# Shaping a minibinder for a bacterial MoaD/ThiS protein

Our target is a bacterial protein of the MoaD and/or ThiS families, FIG038648, and the sequence we use may be just one domain of it.

Target sequence: MPKVKIPTPLRQYTGGESQVDVGGGTAGDALGNLATEYPDLKQHLYTGDGKLRSFVNVYKGDEDIRYLDGPDTEVGEGDELSIIPSIAGGRCL

We approach it with an 88-residue minibinder.

Starting design: SMIEQYEVLMRLLERARMAIEAGGSEEVYENLVGWLNIFIDVFAKDRELVSILKELKSAAEAKDRRKSLRVIKKLYDKARERRREELQ

Predicted starting complex, target first:
């Protein structure tokens, strides 16, 4: 299962967990599953209409998924996603 | 740890300062407000720090470049002071 690393200020919403194992074949699926498990975290990751907030930046390993396939970026066994605080949020091209 | 919280806040503020100095798009201010809401929860028991966090939130909501930069420095300095106190 992919693992999502939780930045320190968000750990208050995951019961103190610094990493969470989640199901999903894509980064988008993994983040959605995380948000389902932790509803308090969901409101900080997603807008009311279900879109990922622009201040949420996600890395697969060392690479920003904006430069991969975004939410459709494939993730598999042993892959690691990191949520990184961002000011200059993601831009789609 | 609280030391890590201060460090993440300080790094975020440095990035915010740089982005605002470079022009400060609406997205920059909106993203800053998003993280400030989270840090207000983190530091809820520190009334002085929360007061400064809320002051910056208000300035960022107004997209007030000058005030935002002034309050970013104020908040950064206070977070650095709190981090130093925690290390004692």
């Amino acid at each position: 299962m992919p693992k999502v690393k939780i930045p320190t200020p968000l750990r208050q919403y995951t019961g103190g967990e610094s990493q969470v194992d989640v199901g999903g074949g894509t980064a988008g699926d993994a983040l959605g599953n995380l948000a389902t498990e932790y509803p308090d975290l969901k409101q900080h990751l997603y807008t009311g209409d279900g879109k990922l907030r622009s201040f949420v930046n996600v890395y697969k390993g060392d690479e920003d998924i904006r430069y991969l396939d975004g939410p459709d970026t494939e993730v598999g066994e042993g892959d690691e996603l990191s949520i990184i605080p961002s000011i200059a949020g993601g831009r789609c091209l | 740890s609280m030391i890590e919280q201060y460090e993440v806040l300080m790094r975020l503020l440095e990035r915010a300062r740089m982005a605002i100095e470079a022009g400060g798009s609406e997205e920059v201010y909106e993203n800053l407000v998003g993280w400030l809401n989270i840090f207000i929860d983190v530091f809820a028991k520190d009334r002085e720090l929360v007061s400064i966090l809320k002051e910056l939130k208000s300035a960022a909501e107004a997209k007030d470049r000058r005030k935002s930069l002034r309050v970013i420095k104020k908040l950064y300095d206070k977070a650095r002071e709190r981090r130093r106190e925690e290390l004692q």

The site has a helical side, formed by target residues T8 through Y13 together with H44. The rest comes from the target's R53–F55 loop and from the stretch where P85, on a strand, leads into the S86–G89 loop. The binder faces this surface with its first two helices.

None of these binders has been made or assayed, so every structure and outcome is computed. We compare each design with the best design so far, and the mutations are always in the binder.

## The two ends of the site: target T8 and I87

Let's begin with Q5G and F39I together. Binder Q5, on helix 1, lies against target T8 and hydrogen-bonds to its backbone, while F39, on helix 2, rests on target P9. The pair is predicted to bind far worse. Glycine keeps no steady contact and isoleucine only grazes P9. Thinner coverage of this target helix is a plausible cause, though we can't divide the blame.

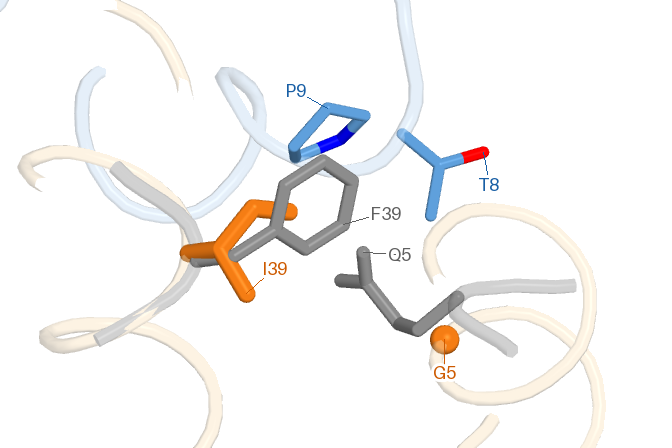
Q5G and F39I beside target T8 and P9, with old side chains in gray, new ones in orange and target residues in blue. Each close-up shows one of several predicted models, with close polar atoms joined by dashes; the discussion ignores those that don't recur across predictions.

Next is A16M, farther along helix 1, where alanine touches target I87. This mutation is expected to reduce affinity. Methionine still reaches I87, but binder L12, N31 and L32 stop nestling against it, which suggests that the long side chain crowds out its neighbors. We stay with the starting design.

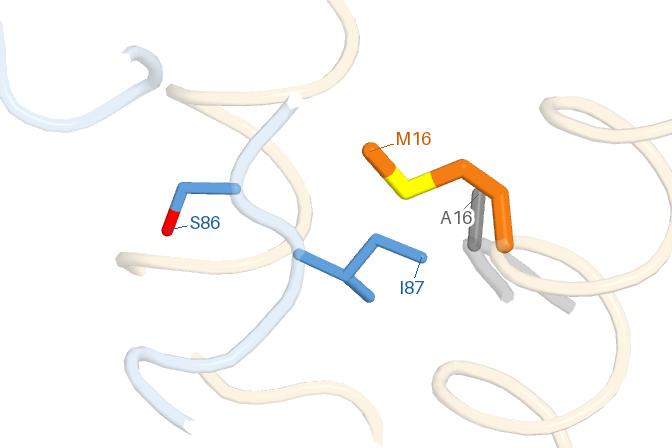
A16M next to target S86 and I87.

## Along target P85, S86 and I87

Now consider R15E. The binder's arginine, on helix 1, only brushes target P85 and I87. Predicted binding is improved, and we carry R15E forward. Glutamate lies against I87 and hydrogen-bonds to its backbone, while binder V8, R11 and L12 all gain contact with target P85. A carboxylate can accept a hydrogen bond from a backbone NH, as arginine's side chain cannot, and that probably helps seat the helix.

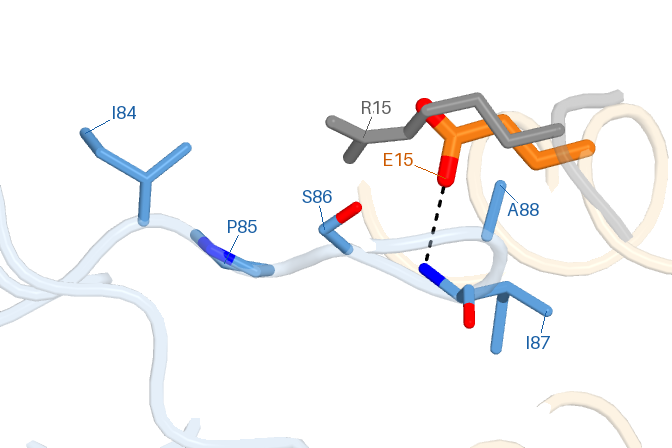
R15E alongside the target stretch from I84 to A88.

A turn away we have R11E, replacing a binder arginine that now hydrogen-bonds to the backbone of target P85. Predicted binding is essentially unchanged. The glutamate finds no lasting partner, so that hydrogen bond apparently contributes little on its own. We keep the arginine.

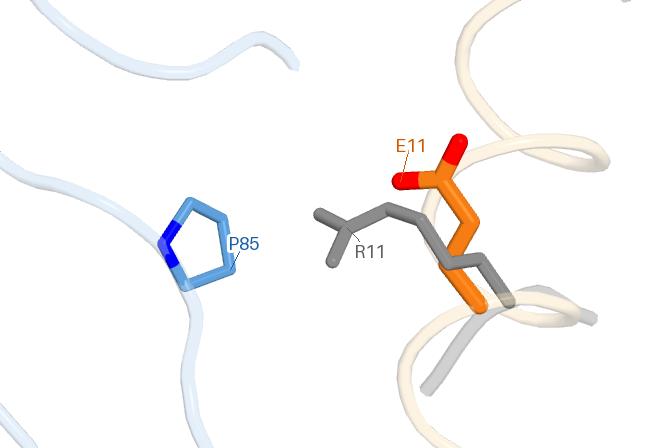
Binder R11E near target P85.

What about L12M? This helix 1 leucine spans target P85, S86 and I87. The design is predicted to bind worse. Methionine holds only I87, and binder V8 and R11 also lose touch with P85. Both side chains are hydrophobic, so leucine's branched shape is probably what suits this stretch.

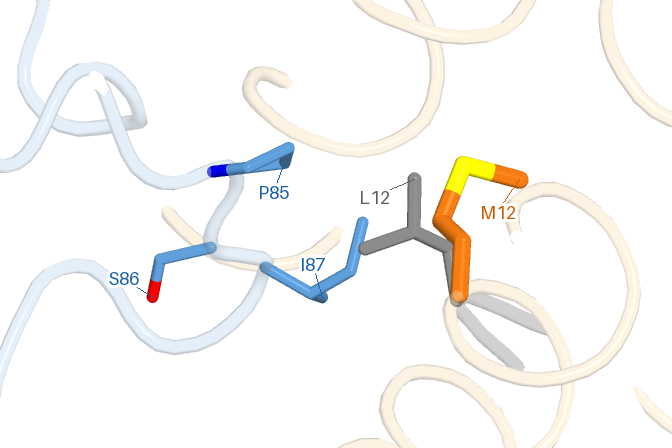
L12M facing target P85, S86 and I87.

Over on helix 2, L32W replaces another leucine in contact with target I87. Affinity is expected to stay about the same, and we retain leucine. Tryptophan also meets I87, although binder N31 no longer presses against it. There seems to be room for a large ring here, but no net reward.

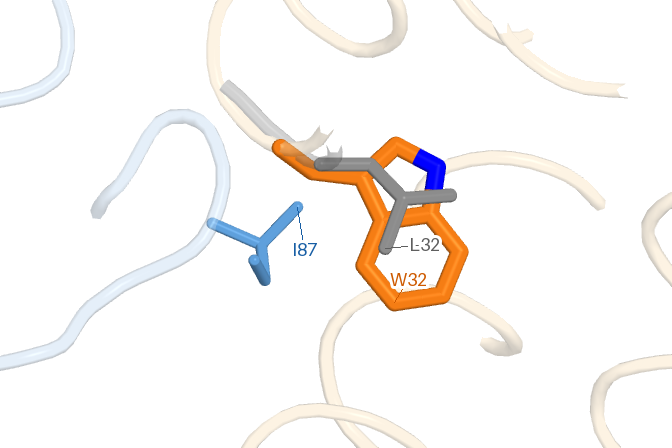
L32W beside target I87.

## The target's helical side and neighboring strand

D41W takes us down helix 2, where the binder's aspartate hydrogen-bonds to target Y13. Predicted binding is reduced. Tryptophan merely skims target Q12 and Y13. We have likely traded a well-placed partner for the tyrosine hydroxyl for a ring with little to lie against.

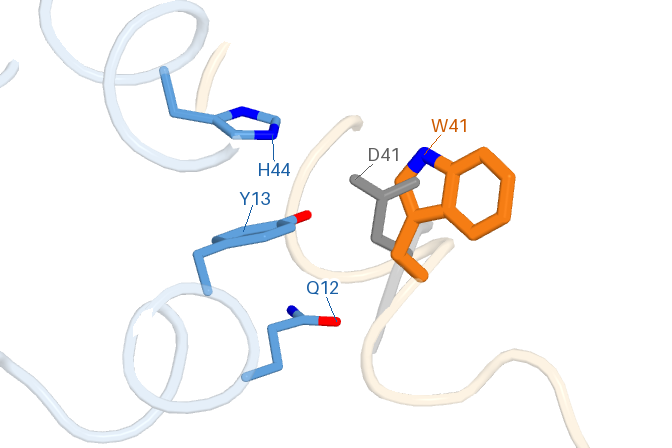
D41W near target Q12, Y13 and H44.

With Q5S we shorten the binder glutamine that leans on target T8. The design is predicted to bind about as well, and glutamine stays. Serine hardly reaches T8, but binder E4 picks up a hydrogen bond to it, which may offset the loss.

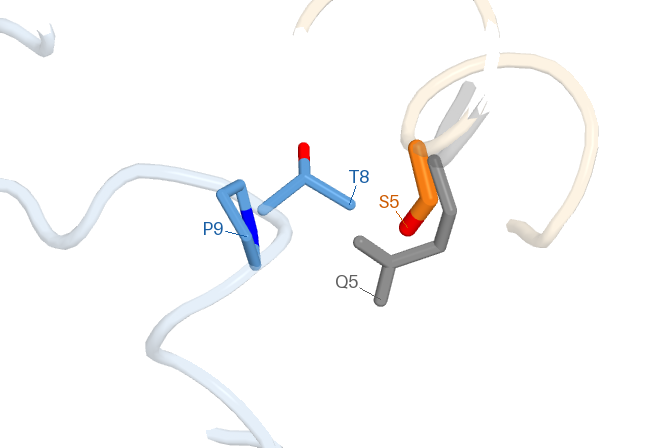
Q5S next to target T8 and P9.

Now take V8F with E15Q, both on helix 1. Valine touches target P9 and P85, and glutamate holds target I87 by close contact and a bond to its backbone. Together they are expected to reduce affinity. Phenylalanine adds target P7. Glutamine touches target I87 and L93 but lacks the backbone bond, and binder L12 leaves target P85 and S86. From this pair alone, either bulk or the missing bond could be responsible.

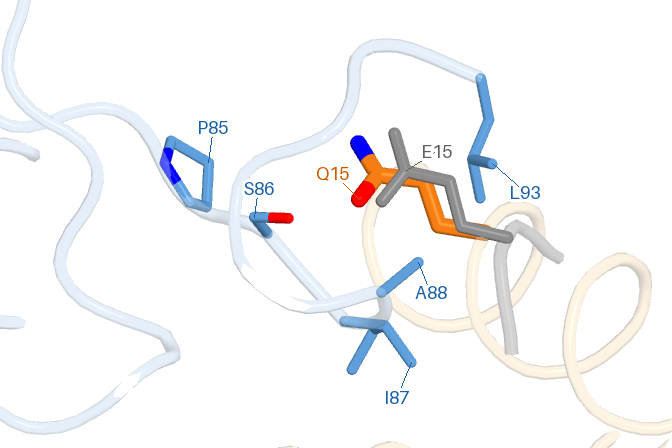
E15Q among target P85 through A88 and L93.

Here is V8F by itself, replacing that same valine between target P9 and P85. This design is predicted to bind worse than the best design so far. The ring again adds target P7, while binder R11 loses its bond to P85 and binder L12 loses target P85 and S86. So V8F is enough to cause those losses, perhaps by propping helix 1 away from the strand.

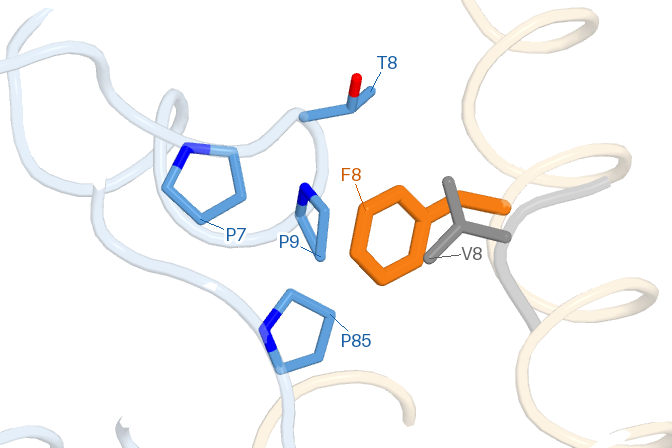
V8F among target P7, T8, P9 and P85.

E15K and V42A involve both ends of the site. The glutamate bonds to the backbone of target I87, and the valine, on helix 2, sits against target P9. Predicted binding is reduced. Lysine contacts target L93 instead, while alanine gives up P9 and makes a backbone hydrogen bond to target Q12. Lysine's side chain cannot accept glutamate's hydrogen bond, which may matter, but so may the smaller residue at 42.

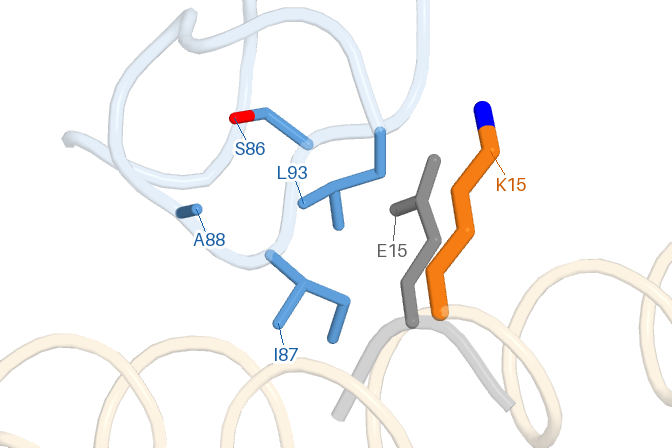
E15K with target S86, I87, A88 and L93.

## From the target's R53–F55 loop across the site

We turn to G34S, in the middle of helix 2, where glycine makes only glancing contact with target F55. The mutation is expected to enhance affinity, and it joins R15E in the best design so far. Serine fits against F55 and hydrogen-bonds to target R53. Binder W35 regains a bond to the F55 backbone, and binder E4 forms a salt bridge with the target's R11. A small polar side chain probably fills space that glycine leaves empty.

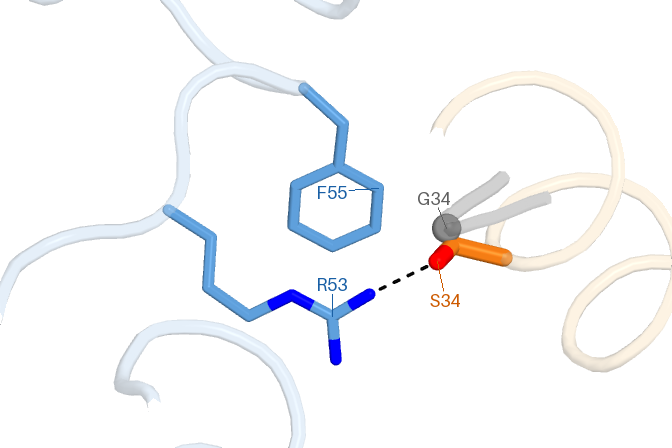
G34S beside target R53 and F55.

L32A trims the helix 2 leucine that lies against target I87. Predicted binding is about the same, so leucine remains. Alanine scarcely reaches I87. With both alanine and tryptophan tolerated, this contact looks peripheral.

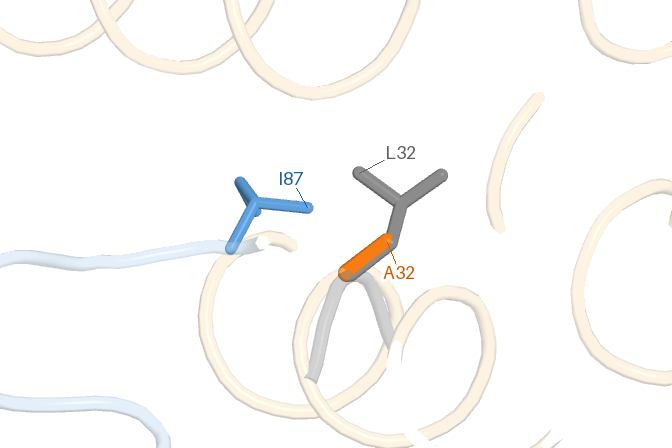
L32A next to target I87.

Q5Y puts a ring where the binder's glutamine meets target T8. The design is predicted to bind worse. Tyrosine touches both T8 and P9 of the target, yet binder I38 loses target F55. The local contacts don't explain the result, though the bulk may shift how the binder sits.

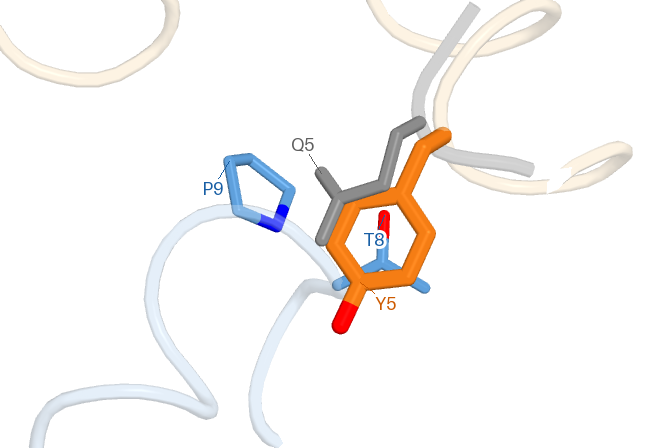
Q5Y beside target T8 and P9.

## Around the target's I87 loop

Let's pair L12M with V28F. Binder L12 covers target P85 through I87, whereas V28, on helix 2, is only just in reach of target I87 and A88. Predicted binding is sharply reduced. Both new side chains touch I87, but position 12 loses P85 and S86, and binder E15 loses its bond to the I87 backbone. L12M was already unfavorable in an earlier background, and phenylalanine may add crowding, though we never see it alone.

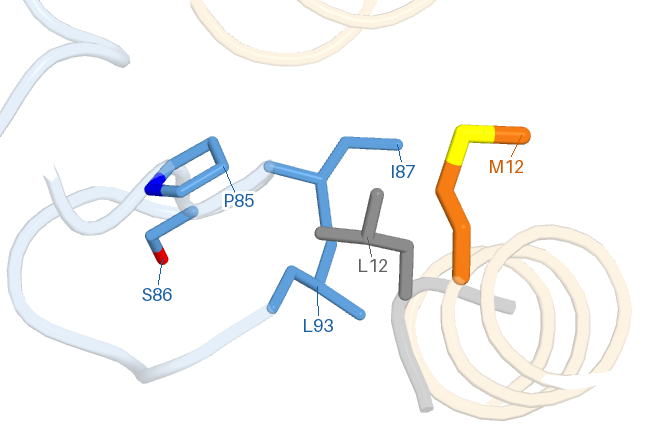
L12M with target P85, S86, I87 and L93.

Next comes E15I. In the best design so far, this glutamate hydrogen-bonds to target S86 and to the backbone of I87 and A88. The mutation is expected to reduce affinity greatly. Isoleucine touches target I87, R91 and L93, but its side chain makes no hydrogen bonds. Alongside arginine, glutamine and lysine, it suggests that this loop prefers a carboxylate at binder position 15.

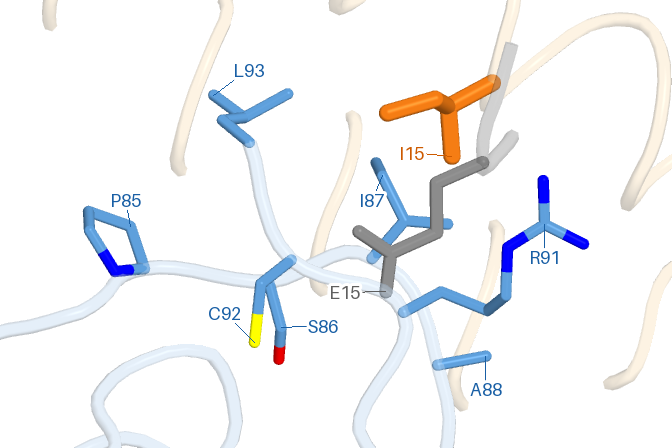
E15I with target P85 through A88 and R91 through L93.

Now for L12D with F39W. The leucine lies along target P85 through I87, and the phenylalanine rests on target P9. This design is predicted to bind much worse. Aspartate makes only faint contact with I87. Tryptophan keeps P9, but binder V8 and W35 lose it. Putting a charge in place of a hydrophobic contact is probably costly, although the larger ring may share the blame.

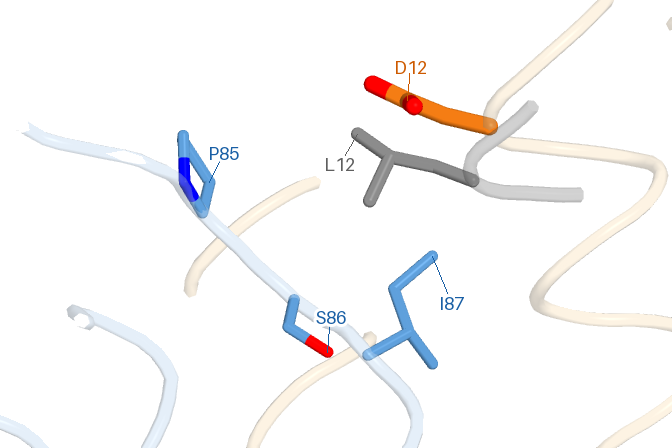
L12D facing target P85, S86 and I87.

## The center of the site, around target F55

S34A and W35F are neighbors on helix 2. Serine bonds to target R53 and touches F55. Tryptophan contacts target P9, L10, F55 and P85, and bonds to the backbone of F55 and S86. Predicted binding is reduced. Alanine keeps only F55, while phenylalanine meets F55 and P85 through I87. Both positions lose their hydrogen bonds, but we can't tell which change matters.

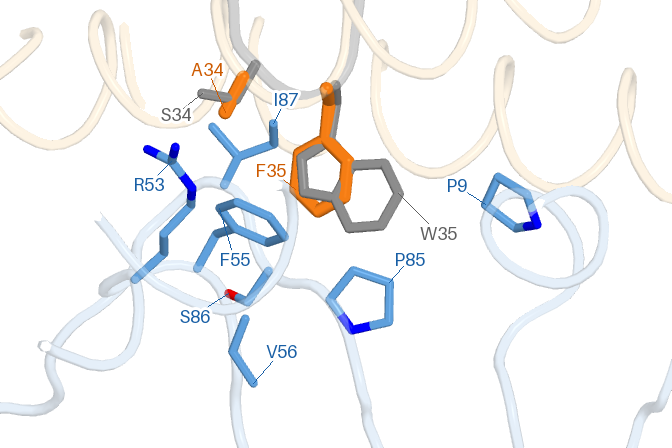
S34A and W35F among target P9, R53, F55 and P85 through I87.

Then we have Q5N with W35L. The glutamine leans on target T8, and the tryptophan bridges target P9, L10, F55 and P85 while bonding to the target backbone. The pair is predicted to bind better, and we keep both mutations. Asparagine only brushes T8 and P9. Leucine settles against target F55 and I87, while binder E27 gains contact with target S54, V28 with target I87, and N31 with the target's F55 backbone. A smaller residue at 35 may let helix 2 sit closer to both loops, but neither mutation is tested alone.

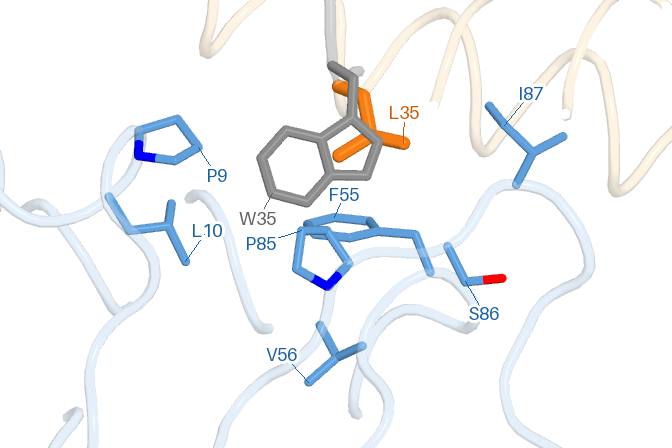
W35L among target P9, L10, F55, V56 and P85 through I87.

## The interface as a whole

The best design overall carries Q5N, R15E, G34S and W35L. It is predicted to bind far better than the start, and its interface is modelled with confidence.

Final design: SMIENYEVLMRLLEEARMAIEAGGSEEVYENLVSLLNIFIDVFAKDRELVSILKELKSAAEAKDRRKSLRVIKKLYDKARERRREELQ

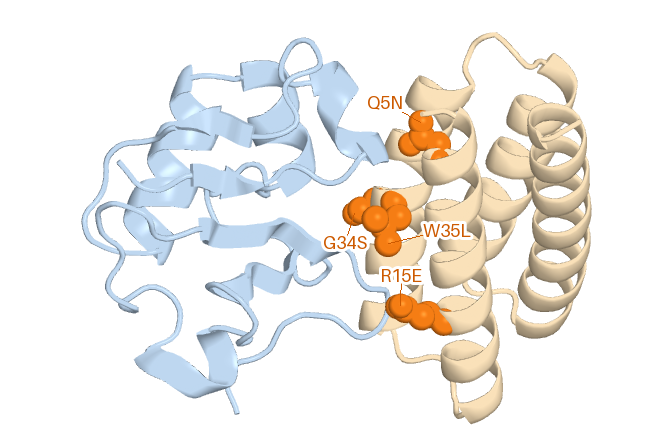
The whole complex, with the target in pale blue, the binder in pale orange and side chains that differ from the start as orange spheres.

So what does this target want? On helix 1, the predictions most clearly favor glutamate at 15, hydrogen-bonding to the target's S86–I87 loop, and leucine at 12 against target P85 and S86. Around them they prefer compact hydrophobic residues, valine at 8 and alanine at 16.

On helix 2, they favor serine at 34 beside target F55, although its bond to target R53 is not among the final contacts, and aspartate at 41 for target Y13. Leucine at 35 is favored in combination with asparagine at 5. Binder N31 ties into both target loops and I38 covers the helical side, but neither is varied, so we don't know their best side chains. Binder positions 11 and 32 tolerate the replacements we have seen.

The predictions argue against bulky residues at binder positions 5, 8, 16 and 41, against methionine and probably a charge at 12, and against giving up the carboxylate at 15. A larger side chain can touch more of the target while costing its neighbors their contacts, so the predictions favor residues that let both helices fit together against the site.